# A nanobody against the helix and strand face of NapD

A phenylalanine on a strand of the bacterial chaperone NapD joins small aliphatic side chains and a neighbouring helix to form a hydrophobic patch with an acidic border. All structures and binding effects described here come from computation, not experiment.

NapD sequence: MPIAGVVILTREEMTSQVLNQLQNVENVTTYGVHKNNNIVAVFEGQTPKELERINDKLINEVPGILGIYPAYVNYEDVEEQND

Starting nanobody: QVQLQESGGGLVMTGGSLRLSCAVSGRTFGAYNYAWFRQAPGKEREFVSGMLENNGATYSADSVKDRFTISRDKTKNTVYLQMNSLKPEDTAVYYCAAVNPFVFSPTFREDDVKYWGQGTQVTVSS

Predicted structure:
Amino acid sequence: MPIAGVVILTREEMTSQVLNQLQNVENVTTYGVHKNNNIVAVFEGQTPKELERINDKLINEVPGILGIYPAYVNYEDVEEQND
Amino acid sequence: QVQLQESGGGLVMTGGSLRLSCAVSGRTFGAYNYAWFRQAPGKEREFVSGMLENNGATYSADSVKDRFTISRDKTKNTVYLQMNSLKPEDTAVYYCAAVNPFVFSPTFREDDVKYWGQGTQVTVSS
């Protein structure tokens, strides 16, 4: 349920390669590319720490990523019981 | 890997002002939230002020609300803490922190911090 919308900024010459590698990453879904090197994606995780781990994994393992920029984080709606 | 280096600490009189700087360097592959924490002698480190990267919203602990302001200059890659109306109880080591960008909260916890600076001493004298 907890999800984060992100923009994955890539080196322009590597956007297709990054997209291909992202297809194989669990808990990551891509929704298109903006301006040739801005990949729109969603991370799914149970906690902000899990989302951070996904973020770090991609940065370390996928050549061509220049940065990952969260645009939206929704994890508070999952736990409406008692705080 | 991100490195944080604080500066601007020192001795200041009660009622005075001081501006802390935190230079952010090293490999940055995206956004972090930024915060200042402090640790007074014999106390646990506590949240002071923080800033969300995605929209620039800032938050401060009640004890420093309206006296301290966090800000960032992206061109200098530097985070600031403007401290006004200083009191002796503000005496502490102040730490800059890079915070998990997936945390959305009016305060940050130590568990949310990914990288810490070395700290800079602020001493407020009577």

Numbering runs sequentially along each chain, not by an antibody scheme. That phenylalanine is NapD F43, and the nanobody's CDR3 covers it with F102, while CDR1 lies along the strand at NapD I68. Every substitution is made in the nanobody, and each mutant is compared with the template, the best design so far.

## CDR3 at the helix, CDR1 at the strand

The first mutant is P101F/F104Y/K114R. P101 rests on NapD P70, F104 has no stable contact, and K114 forms salt bridges with NapD E52 and D56. The modelled interaction gets much weaker. No reliable binding pose emerges, so the cause cannot be traced.

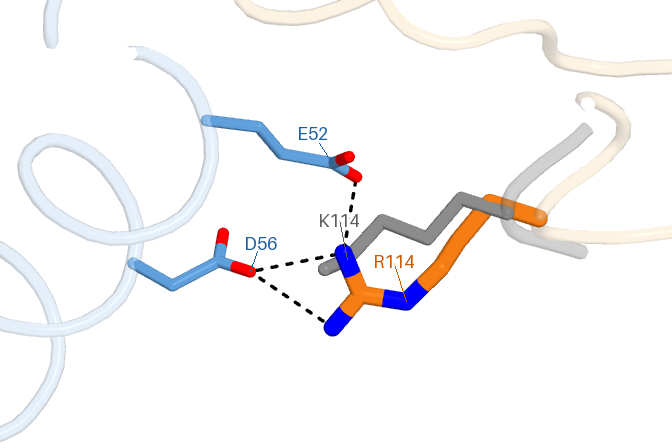
K114R beside NapD E52 and D56, with the old side chain gray, the new one orange and target residues blue. Throughout, dashed lines are the polar contacts of just the one model drawn; only those that persist from model to model count as bonds in the text.

F29Y/G30F alters CDR1, where F29 lies against NapD I59 and shares a backbone hydrogen bond with I68, and G30 grazes NapD G67, I68 and Y69. By the model, binding is far less likely. Y29 keeps the old contacts and adds NapD L66, while F30 meets NapD N55, I59 and I68. These added contacts do not explain the loss, though replacing glycine may strain the loop.

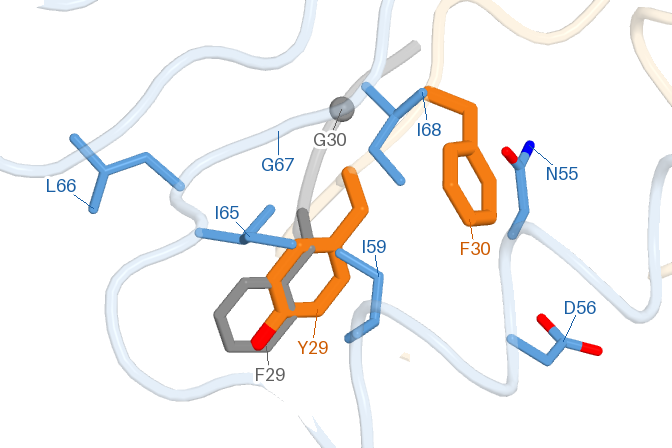
F29Y/G30F among NapD N55, I59, L66 and I68.

In N100D/S105F, the original N100 hydrogen-bonds to the backbone of NapD P48 and leans on E52, whereas S105 has no regular partner. The predicted interaction is much weaker, with no dependable pose. Aspartate lacks the amide's hydrogen-bond donor and may be repelled by NapD E52, although S105F could contribute.

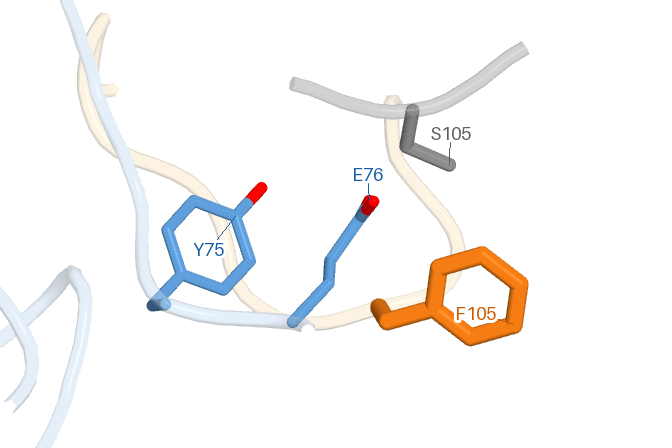
S105F laid onto the template's pose, near NapD Y75 and E76.

F29Y/P101A/K114T replaces the residues that meet NapD I59, P70 and the E52 and D56 pair, respectively. Modelled binding weakens sharply. Y29 retains its contacts, but A101 only brushes NapD P70, and T114 trades the salt bridges for a hydrogen bond to NapD E52. Nanobody Y32 gains a hold on that glutamate, while D111 loses its backbone hydrogen bond to NapD K49. Lost charge pairing is a plausible cost.

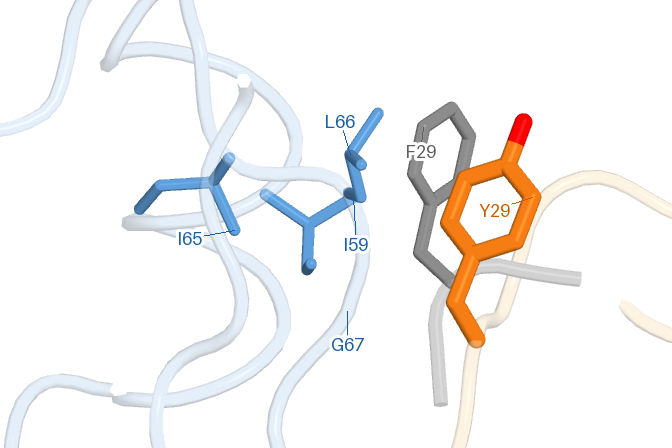
F29Y beside NapD I59, I65, L66 and G67.

F29S/R109S/K114E changes the ring on NapD I59, an arginine with no lasting contact, and the salt-bridging lysine. The model finds this mutant much less likely to bind and cannot place it with confidence. Glutamate facing NapD E52 and D56 probably brings repulsion, and serine offers I59 little surface.

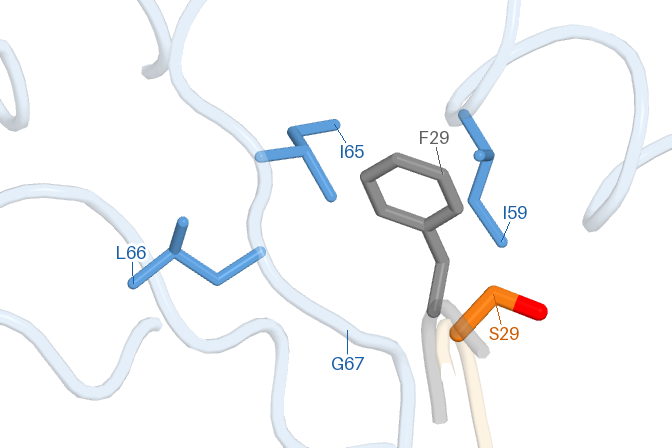
F29S with NapD I59, I65, L66 and G67.

## The hydrophobic patch and its rim

T28F/F102E pairs a position that has no steady contact with F102, which nestles among NapD A4, V6, F43, P48, L51, E52, N55 and P70. The computed interaction becomes far weaker, and the pose is uncertain. Burying a carboxylate in such a nonpolar setting is the likely penalty, though it is not tested alone.

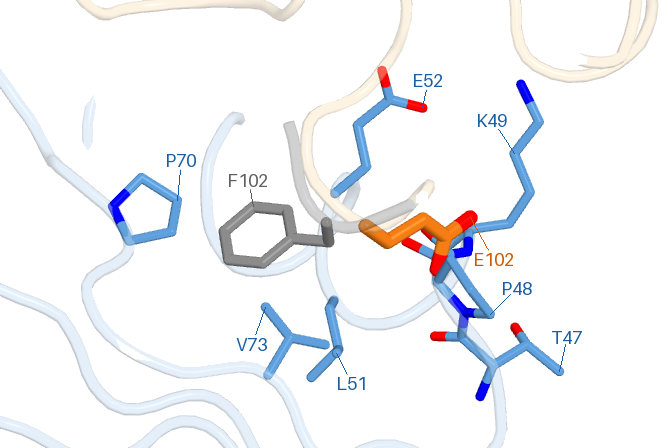
F102E laid onto the template's pose, among NapD P48, L51, E52 and P70.

With G30I/N100K, the residues replaced are the glycine skimming the strand at NapD I68 and the asparagine bonded to NapD P48. Predicted binding drops steeply, leaving no trustworthy pose. Lysine might seem suited to nearby NapD E52, but either position may lack room for a larger side chain.

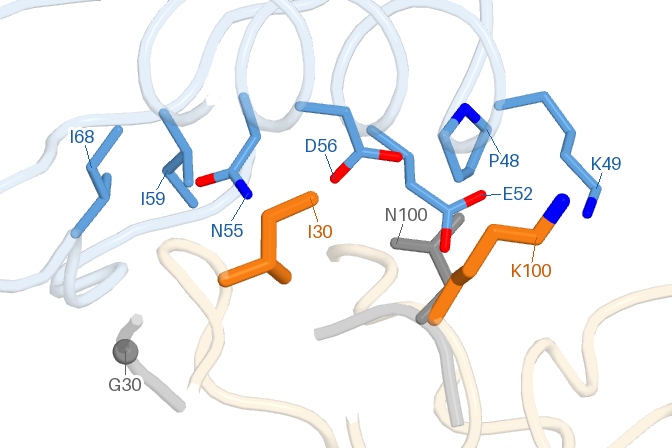
G30I/N100K laid onto the template's pose, with NapD P48, E52, I59 and I68.

## CDR2 and the strand around NapD A71

N54L/F104Y changes a CDR2 residue and a CDR3 residue, neither in steady contact with NapD. The modelled interaction gets stronger, and this mutant becomes the template. L54 now rests on NapD A71, Y104 lightly touches NapD Y75, and F102 gains a backbone hydrogen bond to that tyrosine. The benefit may come from widening the interface while preserving its centre, but neither substitution can be credited alone.

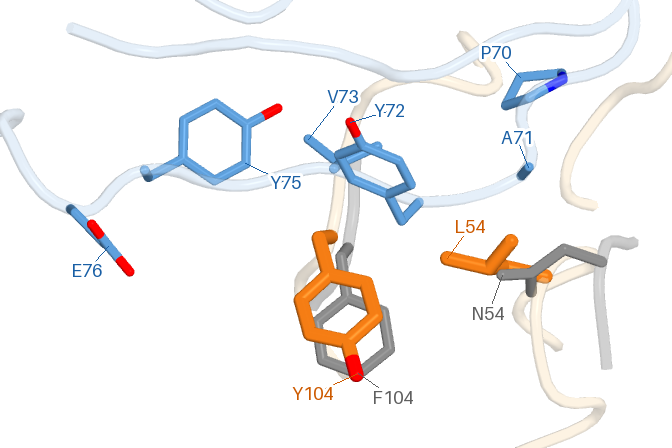
N54L/F104Y along NapD P70, A71, Y72, V73 and Y75.

G30M/L54W/P101M acts along that strand, where G30 grazes NapD I68, L54 covers NapD A71 and P101 now only brushes NapD P70. Binding is much less likely by the model, which finds no convincing pose. The combined bulk may be more than this surface accommodates.

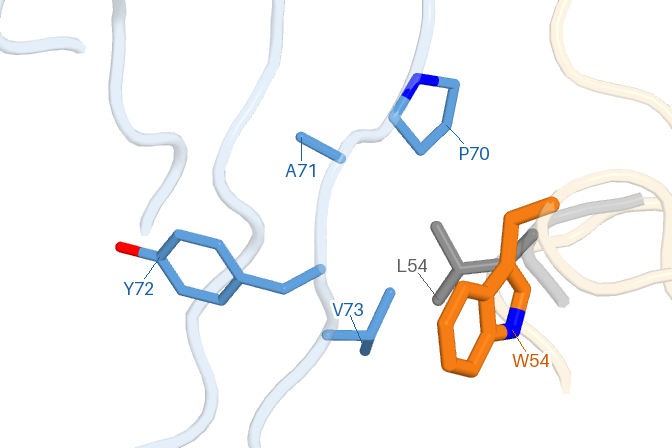
L54W laid onto the template's pose, beside NapD P70, A71, Y72 and V73.

L54Y/K114G replaces the leucine on NapD A71 and the lysine paired with NapD E52 and D56. The result is a far weaker modelled interaction. Y54 merely skims NapD P70 and A71, and G114 scarcely reaches NapD E52. N100 gains a hydrogen bond to that glutamate, but F102 loses NapD V6. Looser packing and missing salt bridges probably both matter.

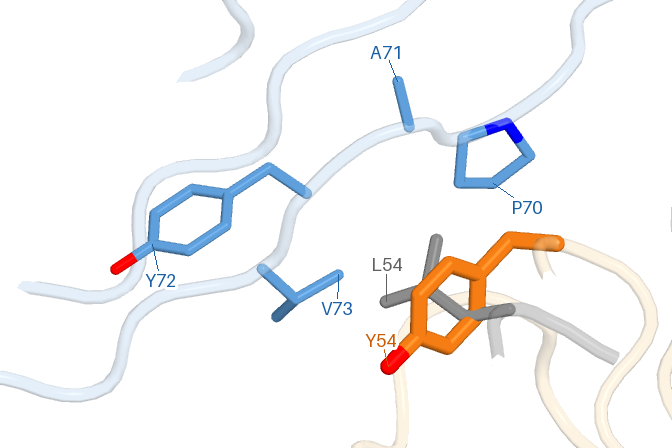
L54Y next to NapD P70, A71, Y72 and V73.

## The helix around NapD K49

In R27A/D111E, R27 has no consistent partner, while D111 makes a backbone hydrogen bond to NapD K49. The computed interaction weakens greatly. E111 hardly contacts that lysine and K114 loses its salt bridge to NapD E52, although A31 picks up NapD Y69. Position 111 keeps its charge, so side-chain length may matter for the loop's shape; an effect of R27A remains possible.

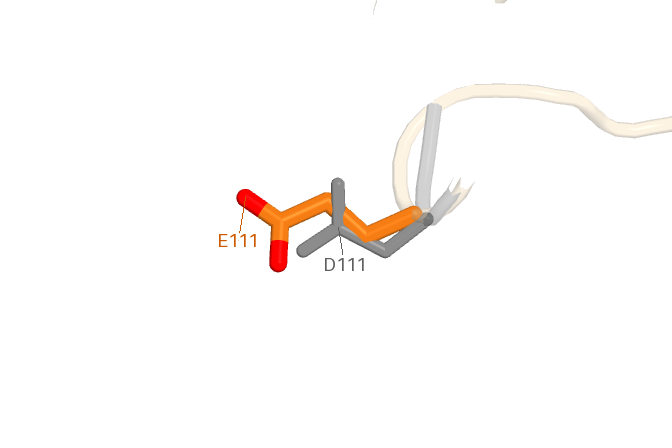
D111E, with no NapD residue near enough to be drawn.

R27T/N100P/V103N alters the same arginine along with N100 and V103, which both contact NapD P48. The model rates binding far less likely and settles on no clear pose. Proline removes the hydrogen-bonding amide and restricts the backbone, while asparagine puts a polar group at a nonpolar contact; either could unsettle CDR3.

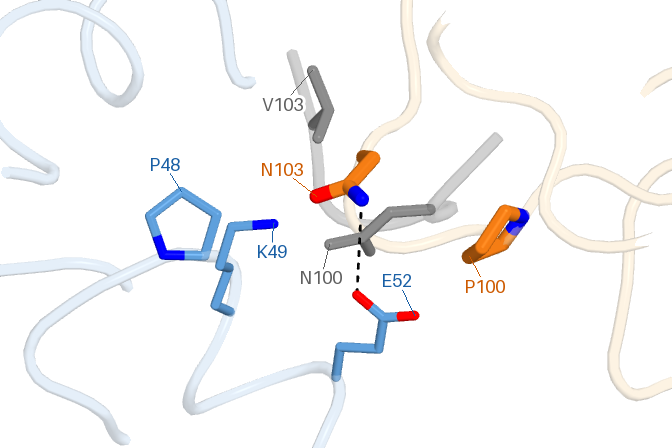
N100P/V103N near NapD P48, K49 and E52.

## The NapD I59 surface and the central patch

F29M/G30E/A31V spans the ring on NapD I59 and the small residues that lightly touch NapD G67 through P70. The modelled interaction is weaker. M29 keeps the old contacts and adds NapD L66, V31 lies on NapD Y69 and P70, and E30 meets NapD I59 but sits close to the acidic D56. That repulsion, with F102 losing NapD V6, may outweigh the added packing.

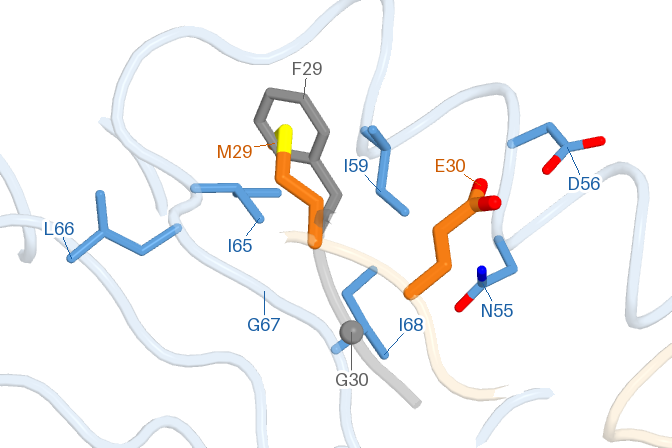
F29M/G30E among NapD D56, I59, L66 and I68.

F29A/K114H changes the residue holding NapD I59 and I68, together with the lysine at the target's acidic pair. Predicted binding is much weaker. A29 loses steady contact and the pose shifts. H114 hydrogen-bonds to NapD D56, N100 bonds to NapD D56 and the E52 backbone, and A31 meets NapD Y69. N100 gives up its bond to NapD P48, and F102 also leaves that proline, suggesting that the flanking contacts help keep CDR3 in register.

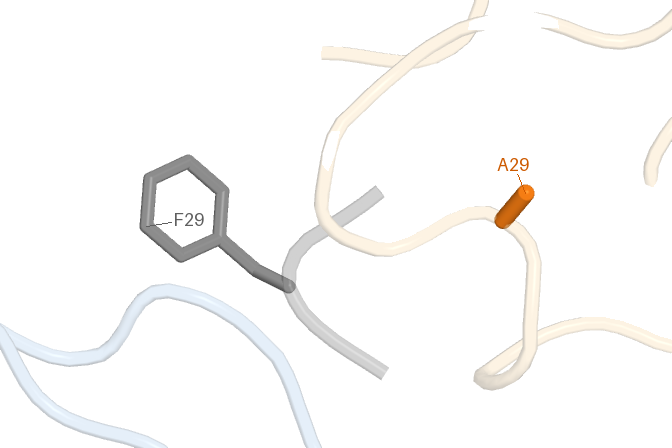
F29A with the template laid onto the mutant's pose and no NapD residue near enough to be drawn.

F29H/F102Y/T107R involves the ring on NapD I59, the ring in the hydrophobic patch and a threonine without stable contact. By the model, this mutant is more likely to bind, and it becomes the template. H29 preserves the contacts with NapD I59 and I68 and adds a hydrogen bond to the L66 backbone. Y102 keeps its packing and hydrogen-bonds to NapD N55, though the backbone bond to Y75 is gone. R107 finds no steady partner. Rings that add a polar bond while retaining their fit probably explain the gain, but their shares are unresolved.

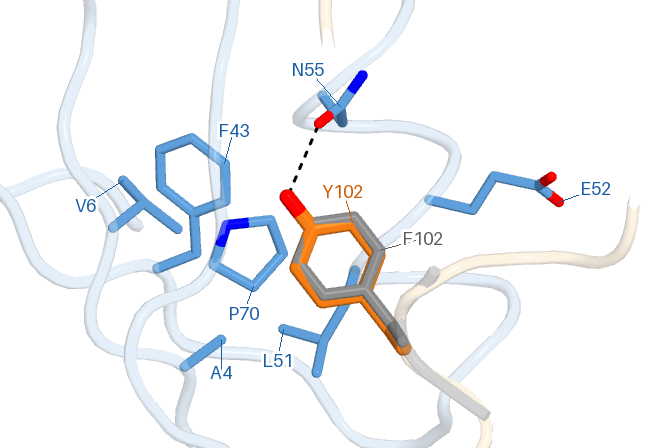
F102Y among NapD A4, V6, F43, L51, N55 and P70.

## The flanks of the patch

L54R/N100R replaces the leucine on NapD A71 and the asparagine at NapD P48 and E52. The modelled interaction gets far weaker, with no well-defined pose. Long, charged side chains may fit poorly at these positions, despite the acidic helix.

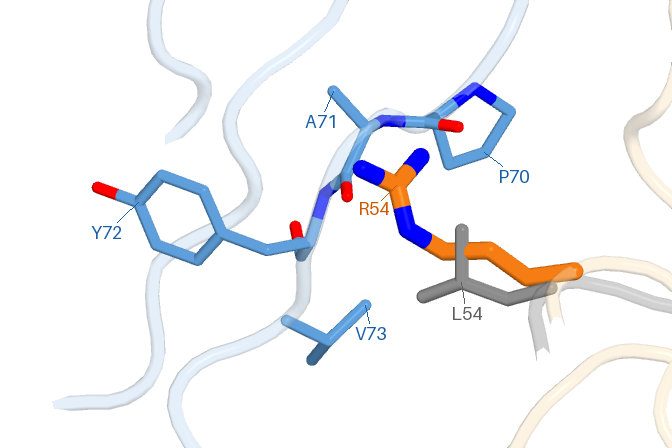
L54R laid onto the template's pose, by NapD P70, A71, Y72 and V73.

In G30W/D112S, G30 lightly contacts NapD G67, I68 and Y69, and D112 has no persistent target contact. Binding becomes much less likely in the model, and no pose is reliable. Tryptophan may crowd the strand or distort CDR1, consistent with the other mutants at this glycine, although D112S could also play a part.

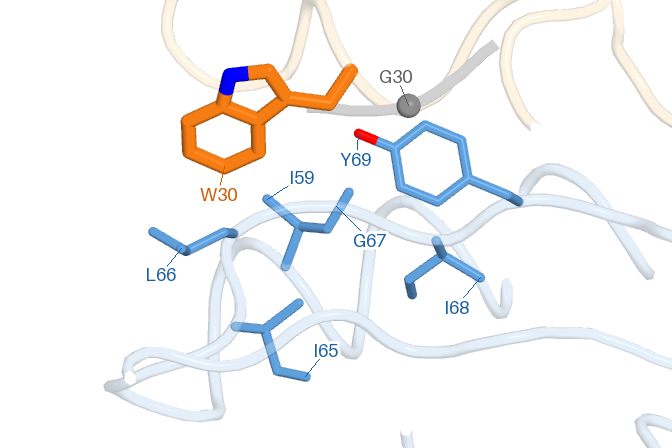
G30W beside NapD I59, G67, I68 and Y69.

## The whole interface

The best design overall is F29H/N54L/F102Y/F104Y/T107R. It has a confidently modelled interface and is predicted to bind more strongly than the starting nanobody.

Final sequence: QVQLQESGGGLVMTGGSLRLSCAVSGRTHGAYNYAWFRQAPGKEREFVSGMLELNGATYSADSVKDRFTISRDKTKNTVYLQMNSLKPEDTAVYYCAAVNPYVYSPRFREDDVKYWGQGTQVTVSS

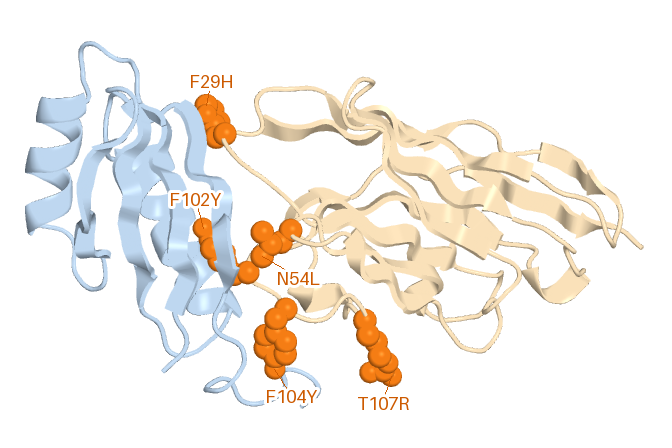
The final complex, with NapD pale blue, the nanobody pale orange and side chains that differ from the start as orange spheres.

Because substitutions always come in groups, preferences at single positions are inferences. The predictions favor an aromatic ring at nanobody position 102 in the patch around NapD F43, with tyrosine also reaching NapD N55. Along the helix, they favor the neutral amide of N100 at NapD P48, the short D111 at NapD K49, and K114 against NapD E52 and D56. Along the strand and the loop beyond it, they favor H29, which combines packing on NapD I59 with bonds to the target's backbone, the moderately sized, nonpolar L54 on NapD A71, and Y104, which in the final design rests against NapD Y75.

The predictions argue against charge in the hydrophobic patch, acidic side chains facing the acidic helix, and larger residues at nanobody positions 30 and 54. Every mutant that replaces the nanobody's G30, N100, P101 or K114 is predicted to bind more weakly, so the favored approach is to keep those residues and add well-fitting contacts around them.